The target is a putative nucleic acid-binding protein from bacteria that contains a PIN domain.

Target sequence: MKEQIFIDTGFVVALINQRDQYHQQATELAHRFEGYPLLVIDAVLLEIGNALSRSYKQEAVEILDSFMTSDEVEVVHLIPQLFDRAFELYKKYQDKQWGLVDCISFEVMWE

Starting minibinder sequence: NRERIIARMLERVHEIFKKFGIDVVGYFKRMREALEEDLDDEELEEAFEEILEELEEALEEALEN

The predicted pose of the binder on its target:
Amino acid sequence: MKEQIFIDTGFVVALINQRDQYHQQATELAHRFEGYPLLVIDAVLLEIGNALSRSYKQEAVEILDSFMTSDEVEVVHLIPQLFDRAFELYKKYQDKQWGLVDCISFEVMWE
Amino acid sequence: NRERIIARMLERVHEIFKKFGIDVVGYFKRMREALEEDLDDEELEEAFEEILEELEEALEEALEN
């Protein structure tokens, strides 16, 4: 059984934008983990859509549609209980540069 | 104390997200299971370090092929 792969916003942006400094790394990882089951949160889908809207909107539509319709992609929805747990983590570590979406990601993978 | 150990683990996880943009969910389950075991602080810290090293090695090996 293949391990589930969590997808972050930065990965998808790096895949789409050929000028991204991590484009080659993202492409290699995408090839290596081709066929693996994926895990993504809808907050990350929102970030992808916003980040790519100016120059890569068609590509964003295609990849977002693929994530939302694929049987091999699990989309975790941000419900109030998940948000509350992530926000507690966000508040607890005032000295860290973790974004709120990072905290949601920690809580999702922790489950 | 346990809070410092957990904070160090999460910082390392955040660094992996920044470096690779992805993560392998099974390793997080292993770290959660270690927290639920009857481990002392030293044993817990060693378990996290071992799991995180395995995760980082797995991702780095993916890039070399």
């Amino acid at each position: 059984m293949k391990e589930q792969i969590f997808i972050d916003t930065g990965f998808v942006v790096a895949l789409i934008n050929q000028r991204d400094q991590y484009h080659q790394q993202a492409t290699e990882l995408a090839h290596r983990f081709e066929g693996y089951p994926l895990l993504v949160i809808d907050a990350v889908l929102l970030e992808i859509g916003n980040a790519l809207s100016r120059s890569y909107k068609q590509e964003a539509v295609e990849i977002l549609d693929s994530f939302m319709t694929s049987d091999e992609v699990e989309v975790v929805h941000l419900i109030p209980q998940l948000f509350d747990r992530a926000f507690e983590l966000y508040k607890k570590y005032q000295d860290k540069q973790w974004g709120l979406v990072d905290c949601i990601s920690f809580e999702v993978m922790w489950e | 104390n346990r809070e410092r150990i957990i904070a160090r683990m999460l910082e390392r996880v955040h660094e992996i997200f920044k470096k690779f943009g992805i993560d392998v969910v099974g390793y997080f389950k292993r770290m959660r299971e270690a927290l639920e075991e009857d481990l002392d602080d030293e044993e817990l810290e060693e378990a996290f370090e071992e799991i995180l090293e395995e995760l980082e090695e797995a991702l780095e090996e993916a890039l070399e092929n």

All structures and binding effects described here are computed, not measured.

The first round makes the swaps G21Q+I22L. The binder's loop residue G21 forms a backbone hydrogen bond with target D8, and strand residue I22 rests against target I5, F11, L29 and F33. Once G21Q+I22L is in the sequence, affinity is predicted to be lower, so the starting design remains the parent sequence, the best so far. L22 keeps the same partners, while Q21 trades the hydrogen bond for contact with target G10 and F11. The loop may need glycine's flexibility, though neither swap is isolated.

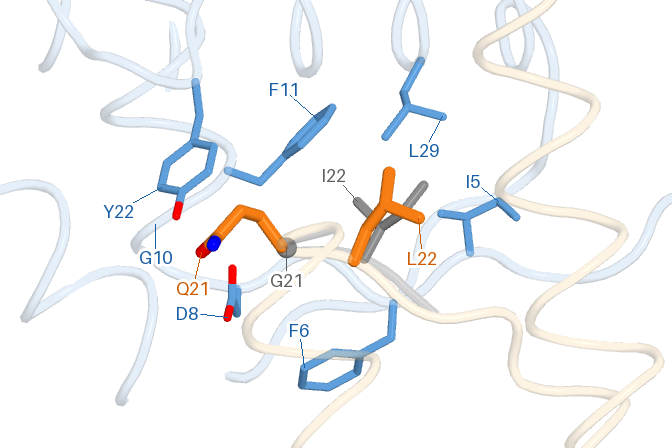
G21Q+I22L near target I5, D8, G10 and F11, with old side chains gray, new ones orange and target residues blue. In every panel, a dashed line is a polar contact in that particular model; a bond that most other predictions lack is treated as absent in the text.

Next, F20H+L59V alters F20 in the binder's first helix, which touches target L29, and L59 in its third, which touches target F33. In brief, the predicted binding is far worse. No reliable complex emerges, perhaps because a more polar ring and a shorter side chain cover this hydrophobic patch poorly.

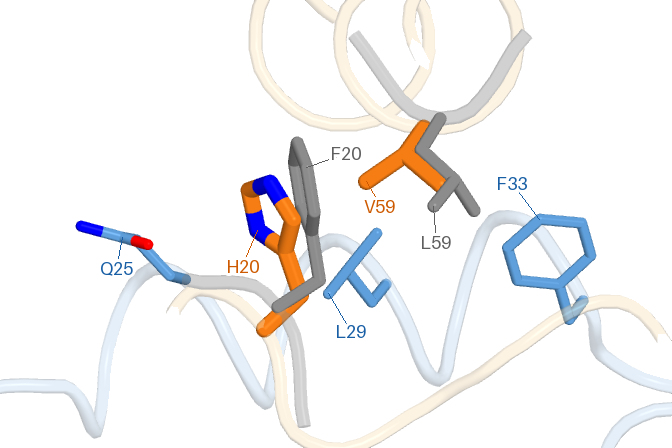
F20H+L59V beside target Q25, L29 and F33.

The third round tests E11V+V13I+F20V+A62I. In the first helix, E11 forms a salt bridge with target K96 and a hydrogen bond with W98, V13 meets target F106, and F20 meets target L29. Third-helix A62 lies against target R32 and F33. The resulting binder is predicted to fall far short of the parent sequence. Its placement is uncertain, so contacts cannot explain the loss.

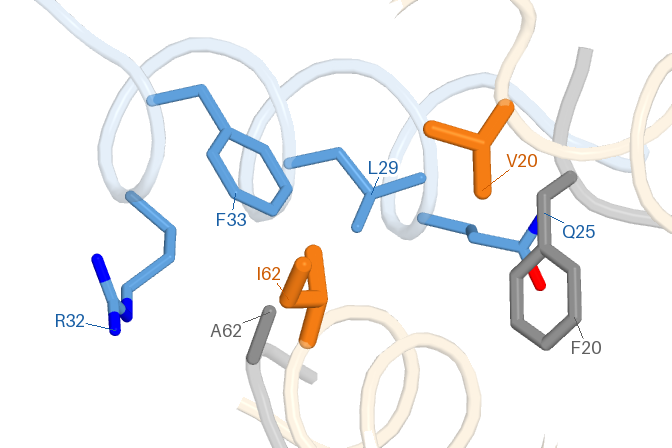
A62I and F20V, laid onto the parent's pose, with target Q25, L29, R32 and F33.

F17R+I22E+D23W replaces first-helix F17, which contacts target F6, S105, F106 and M109, along with I22 in its hydrophobic cluster and strand residue D23, which pairs with the target F6 backbone and touches M109. With these swaps in place, affinity is expected to be much lower. The binder finds no convincing position, plausibly because charges now face nonpolar surfaces.

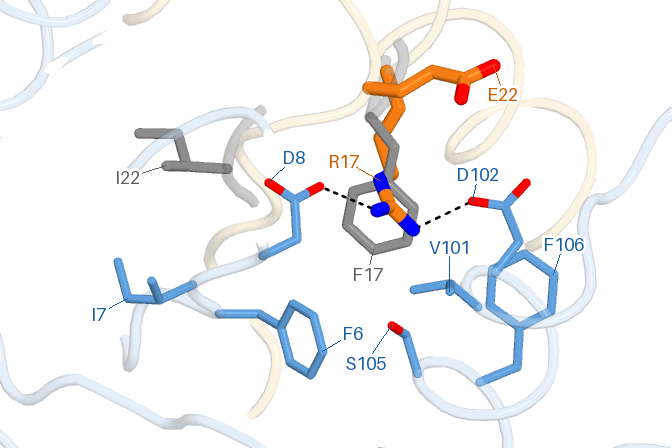
F17R and I22E with target F6, I7, D8, S105 and F106.

I22V alone shortens the strand side chain that meets target I5, F11, L29 and F33. In a word, the predicted effect is neutral, and the parent sequence stands. V22 retains target I5 and F11 but no longer reaches L29 or F33, suggesting that the extra reach adds little here.

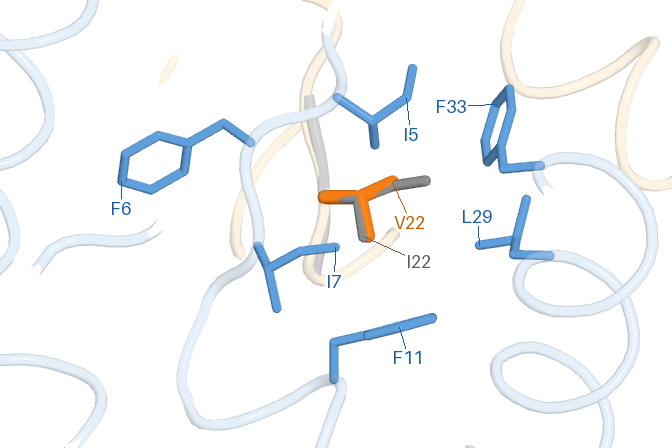
I22V among target I5, F11, L29 and F33.

The sixth round makes H14K+F17I+K19S+F28W. In the first helix, H14 lies against target W98, D102 and F106 and hydrogen-bonds to D102, F17 sits by target F6, and K19 has a backbone hydrogen bond to target Q25. Second-helix F28 touches target M109. This binder is predicted to underperform the parent sequence by a wide margin. With no dependable structure, the loss cannot be traced to any one swap.

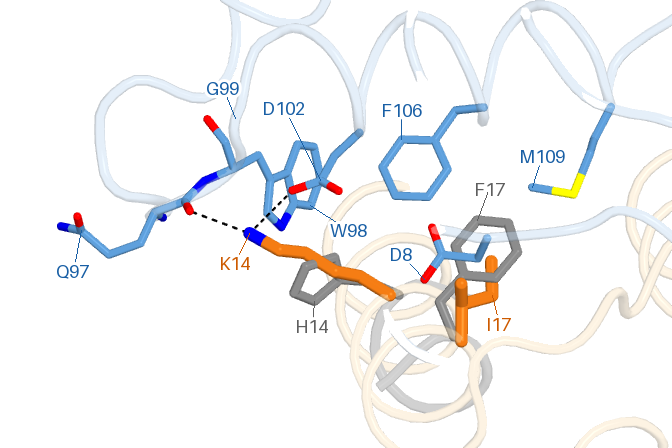
H14K and F17I near target W98, D102, F106 and M109.

R8D+H14Y+K19R revisits H14, by target W98 and D102, and K19, by target Q25, and also changes first-helix R8, which has no lasting contact. Once these swaps are in, predicted affinity is higher, and all three enter the parent sequence. Y14 lies against target W98 and D102 and hydrogen-bonds to the Q97 backbone. R19 keeps the bond to target Q25, and binder D8 stays off the interface. Tyrosine's longer reach is a plausible cause, but it is not tested alone.

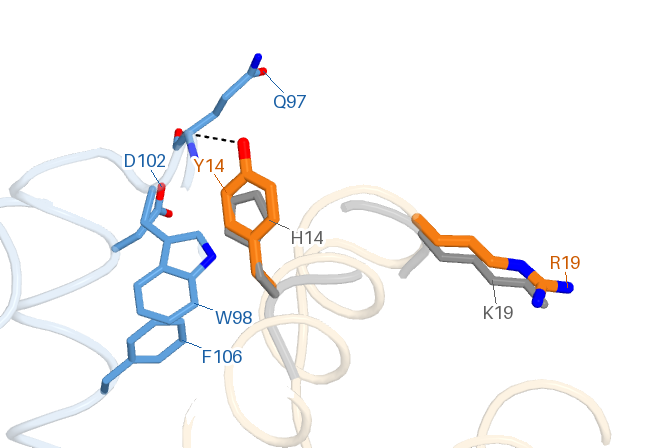
H14Y and K19R with target Q97, W98, D102 and F106.

F17L+A58H changes the ring spanning target F6, S105, F106 and M109, plus a third-helix alanine with no steady partner. In a word, predicted binding is better, and both swaps are carried forward. L17 keeps only target F6, and H58 grazes target F33. Meanwhile, binder Y14 gains target F106, and binder K18 forms a salt bridge with target D8. The smaller leucine may let its neighbors settle, although H58 could also contribute.

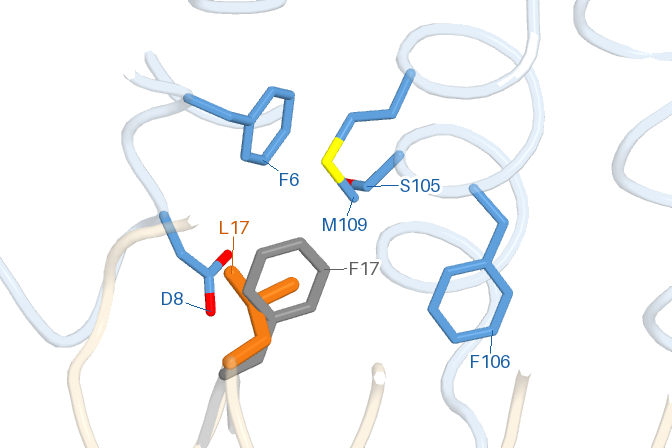
F17L with target F6, D8, S105, F106 and M109.

R19Y replaces the arginine near the end of the first helix that has a backbone hydrogen bond to target Q25. The binder with R19Y is predicted to bind far more weakly than the parent sequence. It cannot be placed reliably, which a backbone contact does not explain. Since lysine and arginine both serve here, positive charge or flexibility may matter.

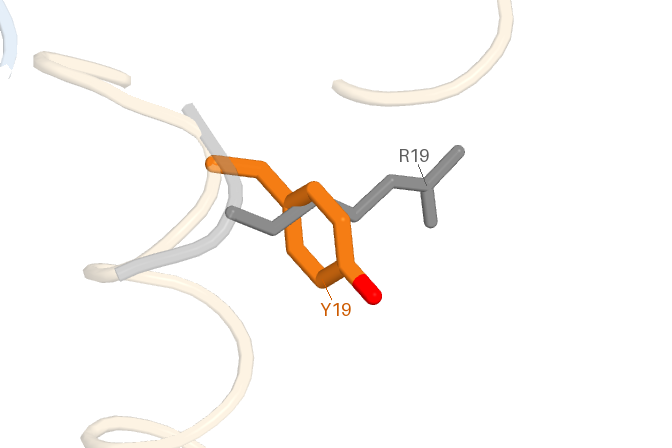
R19Y, with no target residue close enough to be drawn.

The tenth round, E3L+V13Q+Y14K, runs along the first helix. Binder E3 forms a salt bridge with target K92, V13 touches target F106, and Y14 meets target Q97, W98, D102 and F106. With these swaps, affinity is expected to be far lower. No trustworthy pose results. Both variants with lysine at position 14 fare badly, hinting that it suits this site poorly, but each carries other swaps.

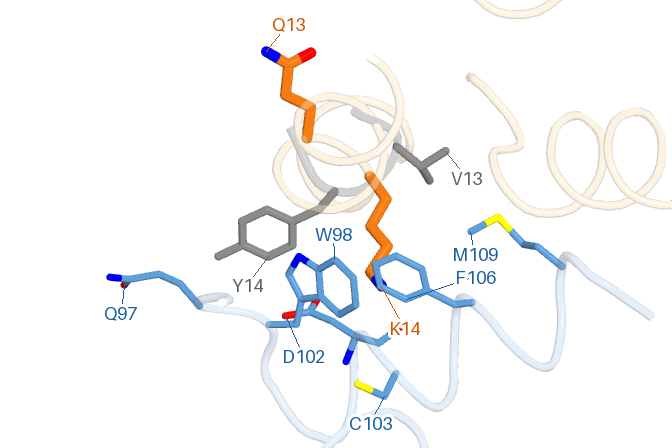
Y14K and V13Q, laid onto the parent's pose, with target Q97, W98, D102 and F106.

L17N puts an amide in place of the leucine resting on target F6. Summed up in a word, the prediction is worse. N17 only brushes target F6 and D8, binder K18 loses its salt bridge to D8, and binder L10 loses target L89. Asparagine is close to leucine in size, so its polarity is the likely problem beside an aromatic ring.

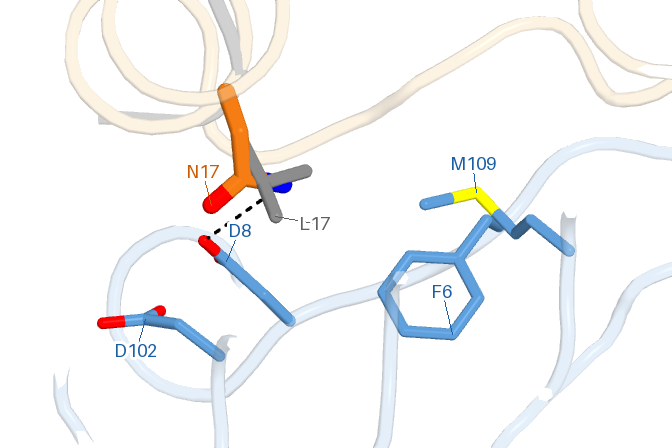
L17N near target F6, D8, D102 and M109.

L10F+L17F+I22V+F28N changes first-helix L10, which contacts target L89, W98 and F106, together with the binder residues on target F6, the I5 cluster and M109, respectively. This binder is predicted to underperform the parent sequence. F10 adds target W110, F17 regains its earlier partners, V22 loses target L29 and F33, and N28 keeps target M109. Binder K18 loses its salt bridges to target D8 and D102, possibly because the restored ring at position 17 disturbs them.

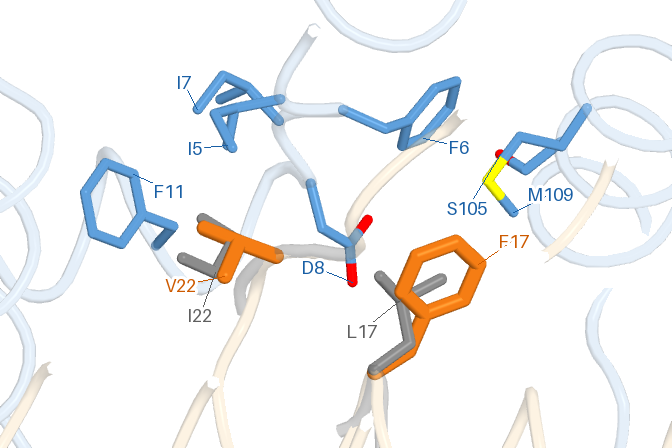
I22V and L17F with target I5, F6, D8, F11 and M109.

In E11W+V25K+A62I, the outgoing E11 hydrogen-bonds to target W98, second-helix V25 pairs with the target Q4 backbone and touches F6, and A62 meets target R32 and F33. Once these swaps are in, computed affinity is much lower. The binding mode is unresolved. Bulk at position 11 or charge at position 25 could be responsible.

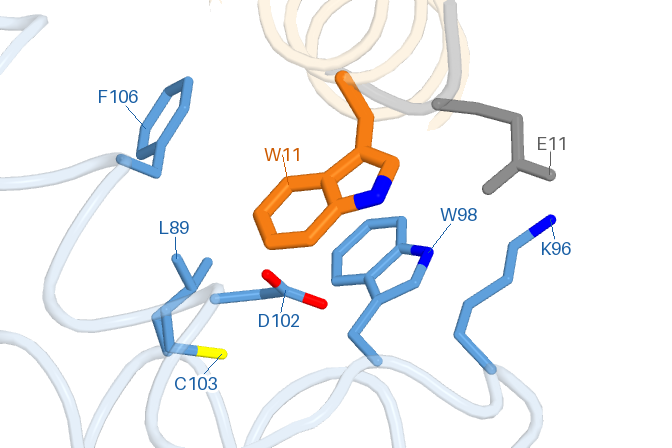
E11W near target L89, K96, W98 and F106.

D23I replaces the strand aspartate that pairs with the backbone of target F6 and lies against M109. In short, predicted binding is far better, and D23I joins the parent sequence. I23 has the same partners, so the gain probably comes from side-chain chemistry. Isoleucine favors strand geometry and offers target M109 a nonpolar surface, whereas aspartate is a poor strand former whose charge is costly to shield from water.

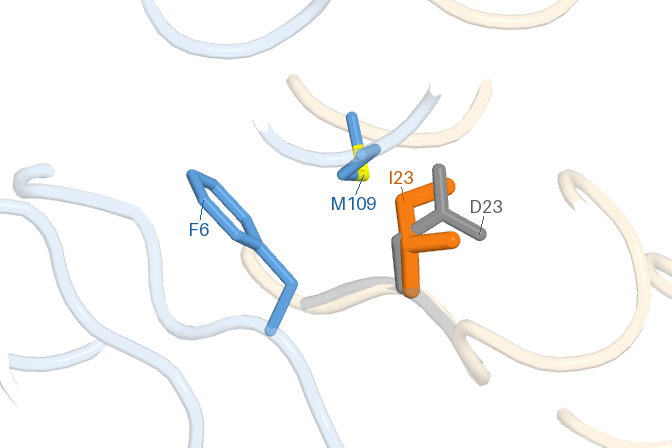
D23I beside target F6 and M109.

The fifteenth round makes L17M+K18E+I22M+Y27F. L17 touches target F6 and D8, K18 bridges to target D8 and D102, I22 meets target I5, I7, F11, L29 and F33, and second-helix Y27 has no stable contact. The binder with these swaps is predicted to trail the parent sequence. Both methionines keep their predecessors' partners and F27 stays clear, but E18 loses contact and binder Y14 loses target F106. Charge reversal beside two aspartates is the likeliest cause, though it is not isolated.

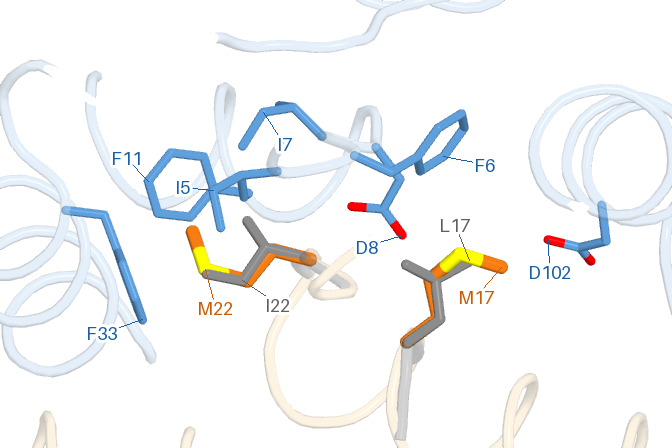
I22M and L17M with target I5, F6, I7, D8, F11 and F33.

Y14F+L17Y+V25H+A62Q alters the binder residues at target Q97 and W98, F6 and D8, Q4 and F6, and R32 and F33, respectively. With this set in the sequence, affinity is predicted to be lower. F14 loses the hydrogen bond to target Q97, Y17 bonds to the target backbone at I7 and D8, H25 does so at M109, and Q62 adds target L29. Binder V13 also loses target F106. The new bonds may not repay the cost of burying polar groups.

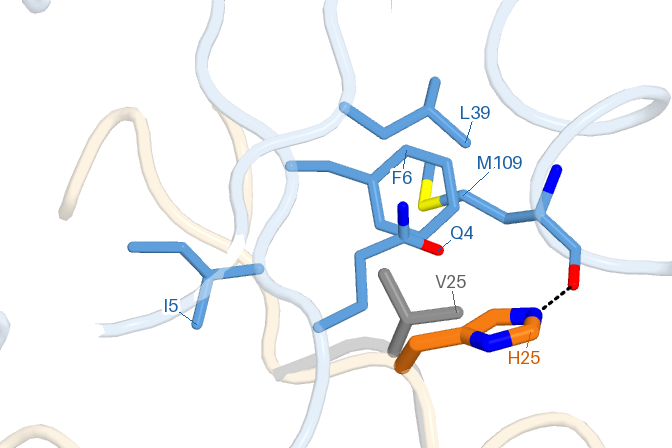
V25H with target Q4, F6, L39 and M109.

E11D+Y14L+L17M+E64N changes E11 and Y14, hydrogen-bonded to target W98 and Q97 respectively, L17 on target F6 and D8, and third-helix E64, which has no regular partner. In a word, the prediction is neutral, and the parent sequence is kept. D11 holds target W98 and adds a salt bridge to K96, M17 keeps leucine's contacts, and N64 skims target R32. L14 loses the Q97 bond but still covers target W98, D102 and F106, so gains and losses may cancel.

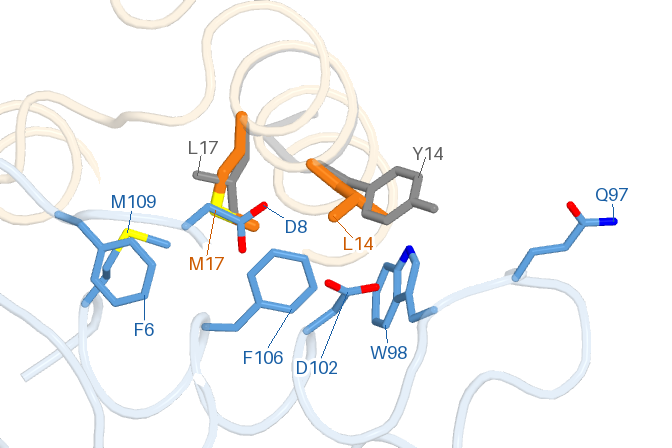
Y14L and L17M with target F6, D8, Q97, W98, D102 and F106.

E3D shortens the binder glutamate that lies against target K92 and forms a salt bridge with it. The binder with E3D is predicted to roughly match the parent sequence, and the swap is not kept. D3 preserves the salt bridge and adds a backbone hydrogen bond to target Y93, suggesting that either acid suffices.

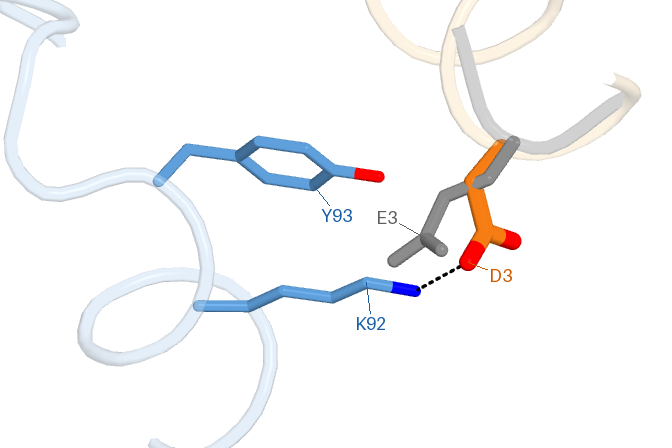
E3D beside target K92 and Y93.

The next round makes L10F+V24P+F28M+A62I. L10 contacts target L89, W98 and F106, strand residue V24 meets target E3 and I5, F28 meets target M109 and W110, and A62 meets target R32 and F33. Once these swaps are in, predicted affinity is higher, and all four are kept. F10 exchanges target L89 for W110, I62 adds target L29, and P24 and M28 retain the old partners. Binder M31 reaches target W110 and L63 reaches target E28, while binder V13 and L35 lose contact. Closer hydrophobic packing may explain the gain, but no single swap can be credited, and L10F and A62I also appear in losing combinations.

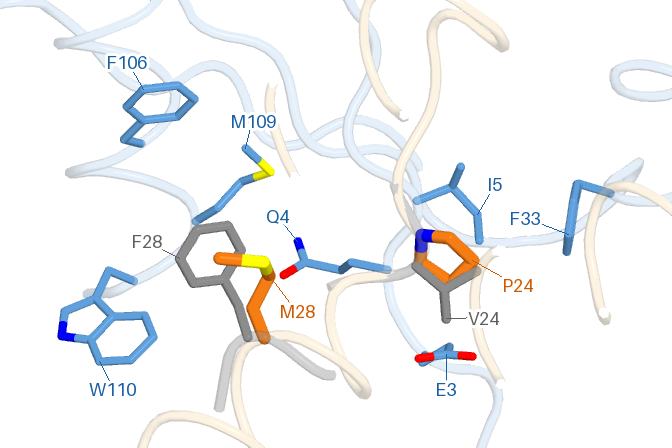
V24P and F28M with target E3, I5, M109 and W110.

This design is the best overall and is predicted to bind far better than the start, with a confidently modelled interface. It carries R8D+L10F+H14Y+F17L+K19R+D23I+V24P+F28M+A58H+A62I.

Final sequence: NRERIIADMFERVYEILKRFGIIPVGYMKRMREALEEDLDDEELEEAFEEILEELEEHLEEILEN

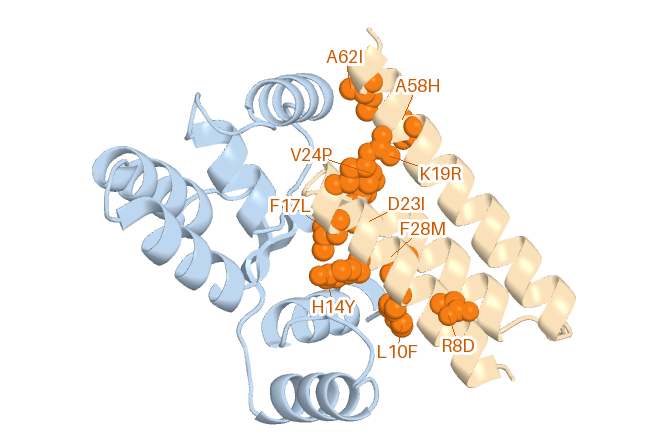
The final complex, with the target pale blue, the binder pale orange and side chains that differ from the start as orange spheres.

The predictions favor a binder whose residues 21, 23 and 25 pair with the target backbone at D8, F6 and Q4. The preferred residues are glycine at 21, isoleucine or valine at 22, valine at 25 and, on the clearest evidence, isoleucine rather than aspartate at 23. Around this strand, they favor hydrophobic side chains at binder positions 10 and 28 for the target's W98, F106, M109 and W110 surface, and at 20, 59 and 62 for target L29 and F33. Position 17 suits leucine against target F6, and position 14 suits tyrosine against target W98, although methionine and leucine, respectively, are tolerated in one combination.

The favored charges are an acid at binder position 3 for target K92, lysine at 18 for target D8 and D102, and arginine or lysine at 19. Single swaps argue against asparagine at 17 and tyrosine at 19. Less certainly, because the evidence comes from combinations, the predictions disfavor lysine at 14, an acid at 18, replacing G21 or F20, and charges at the hydrophobic positions 17, 22 and 25.